# Shaping a helical minibinder against a VapC toxin

The target is a VapC family toxin from a type II toxin-antitoxin system of Candidatus Planktophila dulcis. Its binding site combines nonpolar helical surface, charged side chains and loops with exposed backbone. All structures and outcomes here are computed predictions, not assay measurements.

Target sequence: MATIVLDTSVLIALLKSGDTHHQSAVKATSVRNEYLISAVTLGEALISAFRINEQSGRRRHQLIAKVVSQIVPIDEEIAIHAAQIRAEKNLSLADALISATSYKKKAQLWSCDRDLVKSHRSAVLI

Starting binder, 63 residues: QTLSEAKAYKPKLERLELNILEVIHKLQDPNISKKERKKLKKELKKLVKEAKKVEEKIKKEEQ

The binder starts with helix 1 along the site. Its Leu21 rests on target Leu14, Leu15, Leu63 and Val67, while its Glu22 and His25 engage target Lys66. Helix 2 reaches target Gly18 and Val26. Each step mutates the parent sequence, meaning the best binder so far, and is compared with it.

## The binder's edges and the target's loops

Step 1. Is S4A+L21I+Q28N+E55A predicted to be harmful or helpful?

Result: Very harmful, apparently. Binder Gln28 hydrogen-bonds to the backbone of target Thr29, Val31 and Asn33, whereas the shorter Asn only grazes that region. Binder Ala55 gives up the contact with target Gly18, while Ile21 keeps leucine's partners. The lost hydrogen bonds may matter, but no mutation is tested separately here.

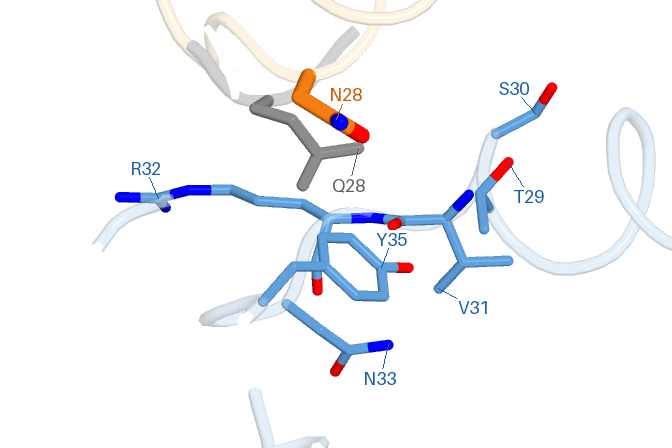
Q28N beside target Thr29, Val31 and Asn33, with the old side chain gray, the new one orange and target residues blue. Throughout, dashed lines are the polar contacts of just the one model drawn; the text goes by what most predictions agree on, which may be fewer bonds.

Step 2. Would L13F+E22Q+Q28I+E55N be expected to raise or lower binding?

Result: Lower it sharply, most likely. No reliable binding arrangement emerges. Binder Gln22 lacks the charge for a salt bridge to target Lys66, and the Ile28 side chain cannot form hydrogen bonds; either could contribute.

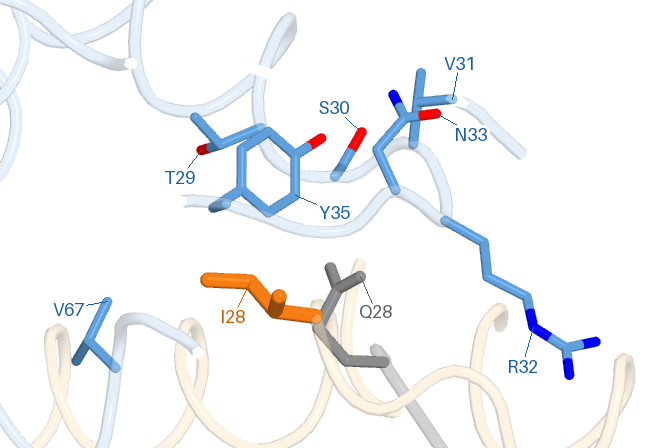
Q28I near target Thr29, Val31, Asn33 and Tyr35.

Step 3. Is the E17K variant predicted to bind more tightly than the parent sequence?

Result: Yes, more tightly. Binder residue 17 trades hydrogen bonds with target Ser17 for packing on target Leu15, despite approaching the like-charged target Arg60. The binder shifts: its Glu14 gains target Ile52 and a salt bridge to Arg60, and its Leu18 reaches target Arg59. These gains seem to outweigh losses at target Val26 and Asn33. E17K is carried forward.

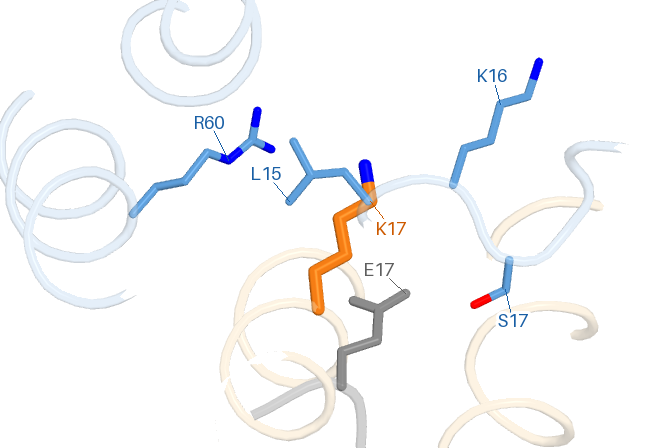
E17K with target Leu15, Ser17 and Arg60.

## The central face of helix 1

Step 4. Does K17G+E22R+H25W+E55R compromise predicted binding?

Result: Yes, severely, and the binder's placement becomes uncertain. Binder Arg22 puts a positive charge where glutamate pairs with target Lys66. Bulky Trp25 replaces the histidine bonded to that lysine's backbone, and Gly17 may loosen the helix.

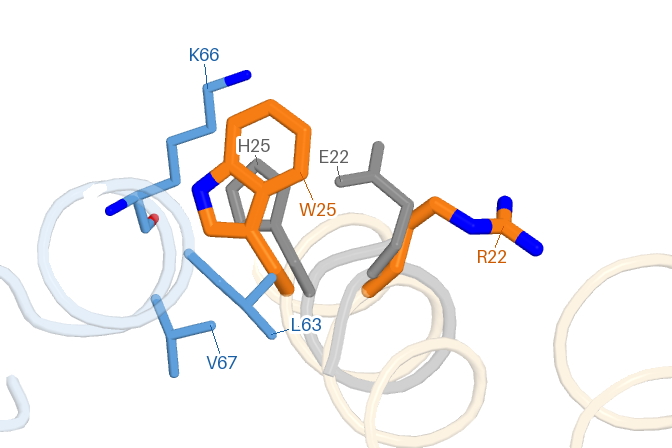
H25W and E22R near target Leu63, Lys66 and Val67.

Step 5. After L18N+L21M+I24V+P30L, how well is the binder expected to bind?

Result: Probably far less well, with no dependable docking. All four binder positions make packing contacts in the parent sequence, including Leu18 and Leu21 on target Leu63. Polar Asn18 and smaller Val24 plausibly thin this nonpolar face.

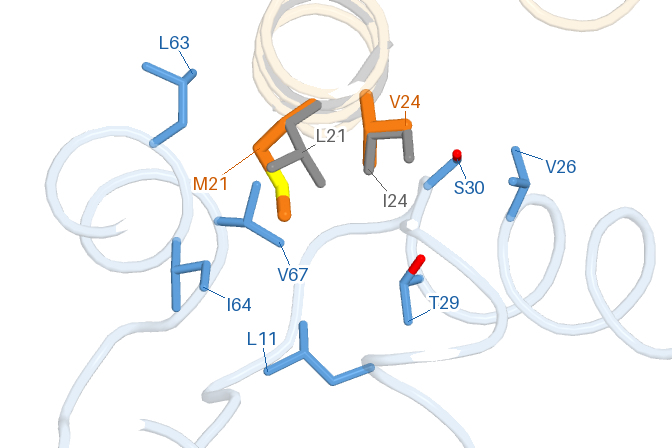
L21M and I24V near target Val26, Leu63 and Val67, with the variant overlaid on the parent's pose.

Step 6. Is E14I+K17R+Q28M+R37K harmful or helpful in the prediction?

Result: Strongly harmful, apparently, leaving no clear bound position. The Lys and Arg swaps preserve charge, but binder Ile14 cannot pair with target Arg60, and Met28 lacks the amide that bonds to the backbone of target Thr29 and Val67.

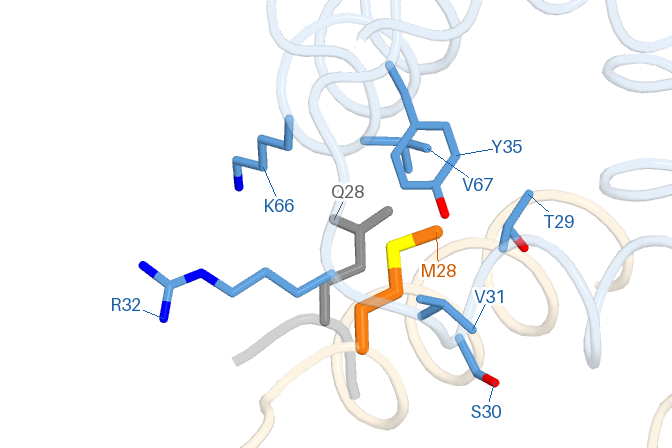
Q28M near target Thr29, Val31 and Val67.

Step 7. Should L18Q+P30G+R37Y+V48D raise or lower predicted binding?

Result: Lower it greatly, most likely. The complex cannot be modelled reliably. Binder Leu18, Pro30 and Val48 normally lie against target Leu63, Arg32 and His22, respectively. Polar, flexible or charged replacements may suit those contacts poorly.

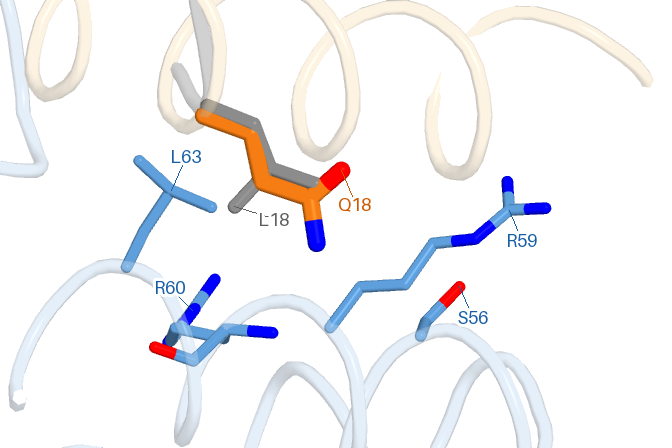
L18Q near target Arg59, Arg60 and Leu63, superimposed on the parent's pose.

Step 8. Is the E14P+I24F+L27F+A51S variant expected to bind more tightly?

Result: No, far less tightly, and its position is unresolved. Binder Pro14 removes the charge facing target Arg60 and could disrupt helix 1. The two phenylalanines may crowd target Val26 and Ser30.

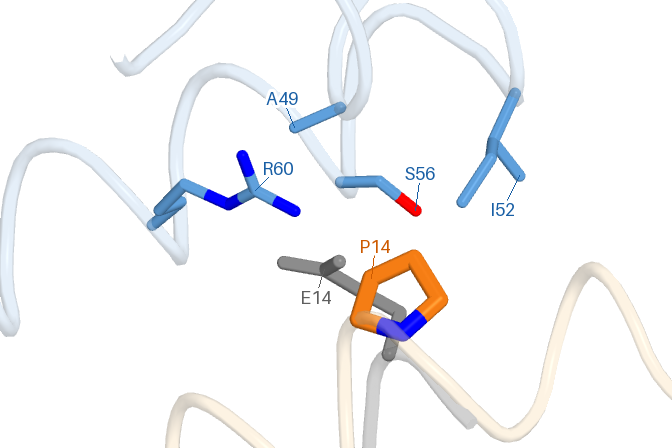
E14P near target Ile52 and Arg60, with the variant placed in the parent's pose.

Step 9. Does K10R+P11L+L18M+I20L compromise modelled binding?

Result: Yes, badly. Binder residue 10 loses its packing on target Ile52, and the faint contacts of residues 11 and 20 fade. Binder Met18 keeps target Arg60 and Leu63 but loses Arg59. These modest changes do not fully explain so large a drop.

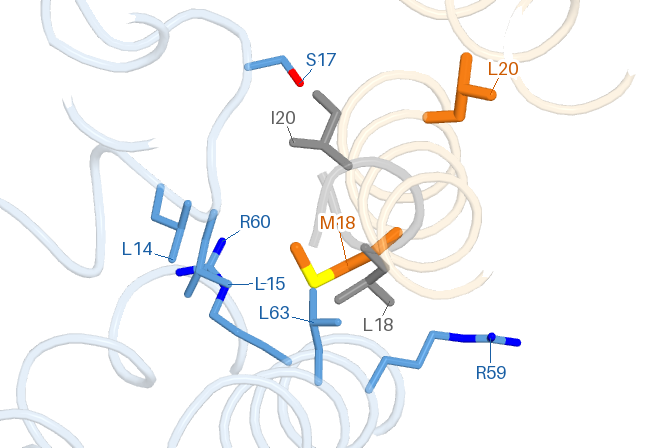
L18M and I20L with target Leu14, Arg59, Arg60 and Leu63.

## Contacts from both helices

Step 10. After K17Q+Q28K+V48I+K52E, how well is the binder predicted to bind?

Result: Probably about as well as before. Binder Gln17 hydrogen-bonds to target Ser17, and Lys28 to target Thr29. However, binder His25 loses target Lys66, and residues 48 and 52 lose their packing on target His22 and Ser17. Gains and losses may cancel, and the parent sequence stays.

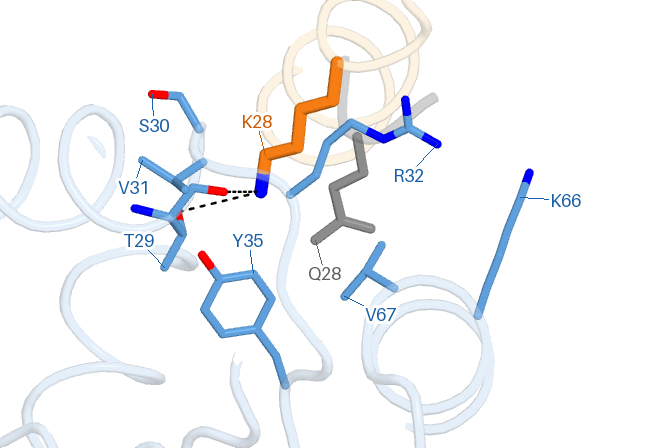
Q28K beside target Thr29, Ser30 and Val31.

Step 11. Does the prediction find L18T+L21F+E22N+I24L harmful or helpful?

Result: Very harmful, apparently, with no settled arrangement. Binder residues 18, 21 and 22 all touch target Leu63 in the parent sequence. Thr18 offers less nonpolar surface, Phe21 may be too large, and Asn22 lacks the charge that suits target Lys66.

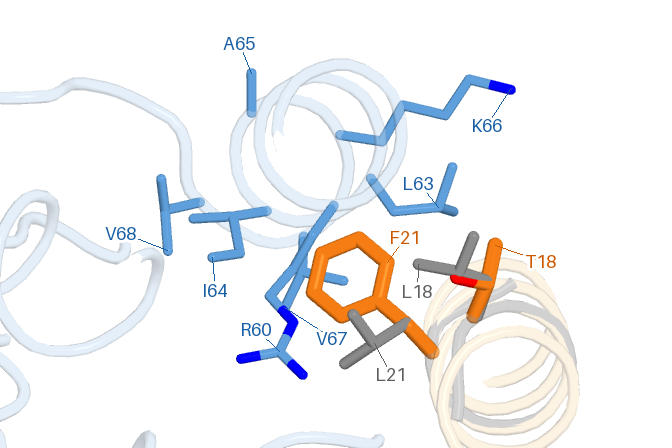
L21F and L18T near target Leu63, Lys66 and Val67, overlaid on the parent's pose.

Step 12. Would E55A alone be expected to raise or lower binding?

Result: Lower it steeply, most likely, leaving the docking uncertain. Binder Glu55 lies against target Lys16 and Ser17 and hydrogen-bonds to the backbone of Ser17 and Gly18. Alanine's side chain cannot make those bonds, which this Lys17 parent sequence appears to depend on.

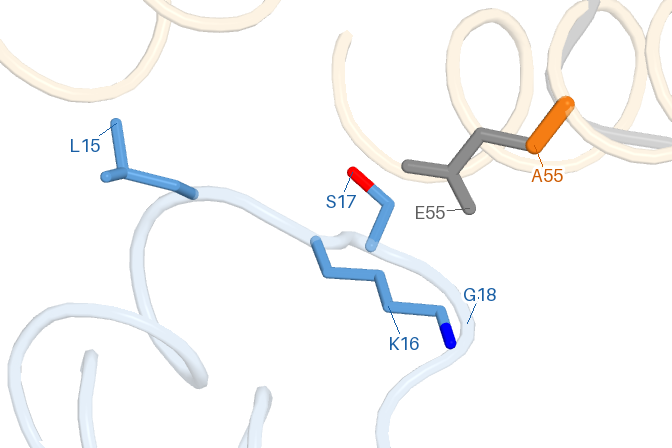
E55A near target Lys16, Ser17 and Gly18, superimposed on the parent's pose.

Step 13. Is the E14L+E22K+I24V+K52Y variant predicted to bind more tightly?

Result: No, much less tightly, and no convincing complex appears. The binder gives up the glutamates paired with target Arg60 and Lys66, and its Lys22 could repel the latter.

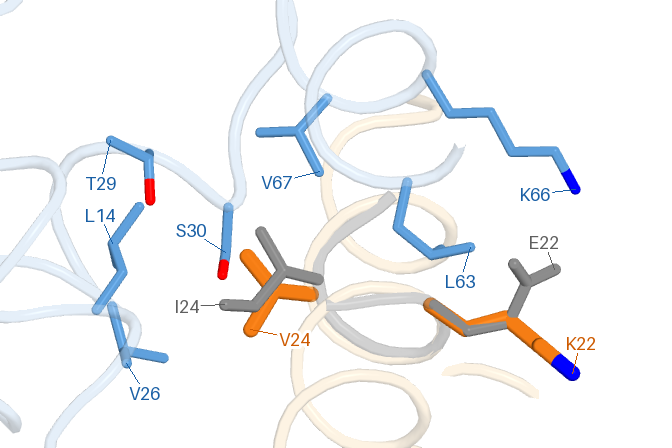
I24V and E22K near target Val26, Leu63 and Lys66, with the variant placed in the parent's pose.

Step 14. Does K10L+L18M+K52D+E55W compromise expected binding?

Result: Yes, heavily, and the binder's location is unclear. Its Trp55 cannot reproduce glutamate's bonds to the backbone of target Ser17 and Gly18. That fits step 12, although the other mutations also alter contacting residues.

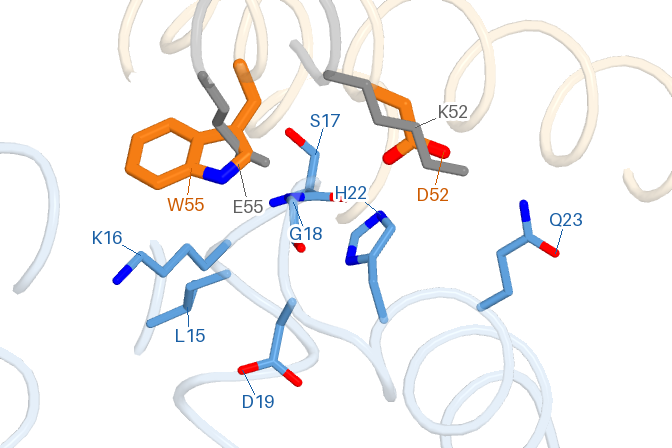
E55W and K52D near target Ser17, Gly18 and His22.

Step 15. After T2S+K17E+L21I+Q28H, how well is the binder expected to bind?

Result: Probably better than before. Binder Glu17 restores hydrogen bonds to target Ser17, and Ile21 adds target Leu14 and Lys66 to leucine's partners. Binder His28 keeps a bond to the backbone of target Thr29 and packs on Arg32 and Tyr35, while Ser2 makes no lasting contact.

The binder shifts again, its Ile20 and Leu44 regaining target Val26 as its Glu14 leaves target Ile52 and Arg60. Since this step reverses step 3 and shares L21I with step 1, the value of these residues seems to depend on their neighbors. All four mutations are carried forward.

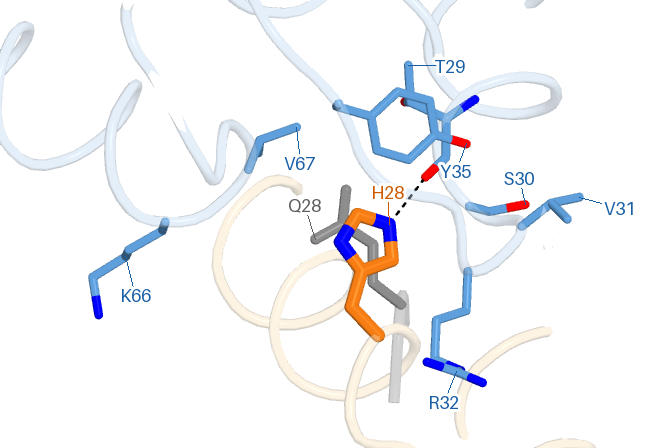
Q28H with target Thr29, Arg32 and Tyr35.

## The end of helix 1 and the face of helix 2

Step 16. Is L27V predicted to be harmful or helpful?

Result: Harmful, apparently. Binder Val27 still touches target Ser30, but binder Ile24 moves from target Val26 to Leu14. Binder Lys41 gains target Ser30, and binder Arg37 approaches the like-charged target Arg32. The shorter side chain may let the binder settle less favorably.

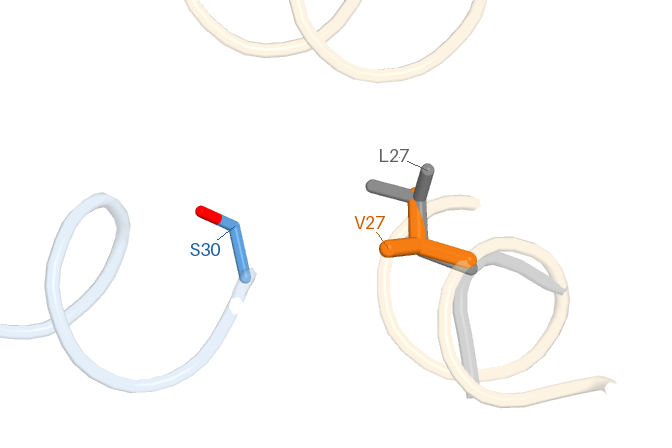
L27V beside target Ser30.

Step 17. Would K41Q be expected to raise or lower binding?

Result: Neither; it would likely leave binding unchanged. Binder residue 41 has no persistent target contact as either Lys or Gln, which may explain the tolerance. The parent sequence is kept.

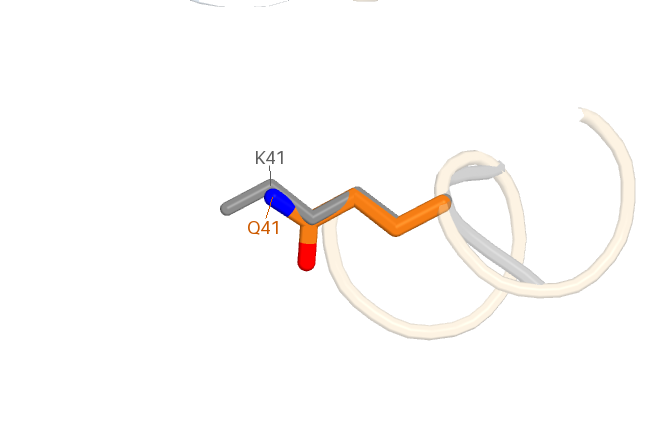
K41Q, with no target residue near enough to draw.

Step 18. Is the L18F+I24F+L27K+L44I variant predicted to bind more tightly?

Result: No, far less tightly, with no trustworthy placement. Binder Ile24 and Leu44 both rest on target Val26, so reshaping them together may spoil the fit. Binder Lys27 also brings charge to the contact with target Ser30.

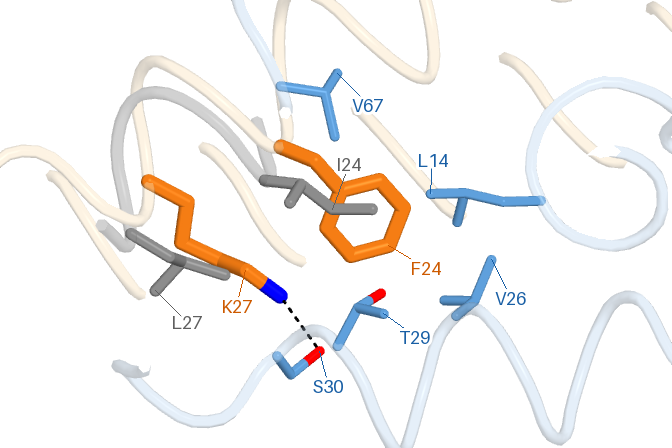
I24F and L27K near target Leu14, Val26 and Ser30.

Step 19. Does A51G+K52M+E55A+E61M compromise predicted binding?

Result: No, it is an improvement. Binder Met52 packs on target His22, where lysine has no steady contact. Binder Ala55 still touches target Ser17 but loses glutamate's hydrogen bonds. Gly51 only brushes that serine, and Met61 has no lasting partner. Binder Glu17 also loses its bond to the Ser17 side chain, and binder Ile24 leaves target Val26.

Unlike in step 12, E55A is tolerated, perhaps because of Met52 or the changed parent sequence. No single mutation can be credited, and all four are kept.

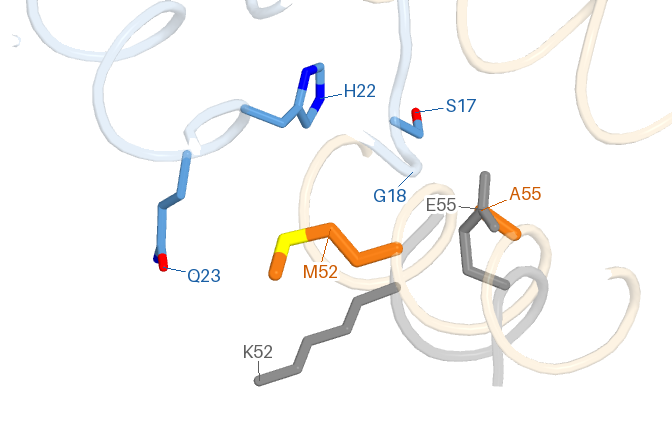
E55A and K52M with target Ser17, Gly18 and His22.

## The whole interface

Step 19 gives the best design overall. It has a confidently modelled interface and is predicted to bind far better than the start, from which it differs by T2S+L21I+Q28H+A51G+K52M+E55A+E61M.

Final binder: QSLSEAKAYKPKLERLELNIIEVIHKLHDPNISKKERKKLKKELKKLVKEGMKVAEKIKKMEQ

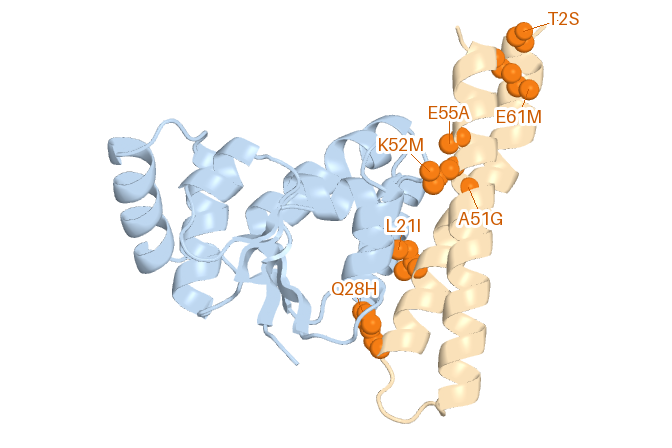
The final complex, with the target pale blue, the binder pale orange and side chains that differ from the start as orange spheres.

The predictions favor an aliphatic center: binder Ile21 against target Leu14, Leu15, Leu63 and Val67, with Leu18 alongside on Leu63. Binder Ile20, Leu44 and Val48 cover target Val26, while Met52 and Pro30 pack on target His22 and Arg32, respectively.

Around this center, they favor acids facing the target's basic residues: binder Glu14 with Arg59, Glu17 with Lys16, and Glu22 with Lys66, although Lys17 serves in a shifted arrangement. Hydrogen-bonding side chains suit the exposed backbone, with binder His25 at target Lys66 and His28 at target Thr29 and Val31.

The predictions argue against shortening binder Leu27 to valine, or removing Glu55 alone from the Lys17 design. They also disfavor losing the acid at binder position 22, polar residues at 18, and aromatic bulk at 21 or 24, though those warnings rest only on combined mutations.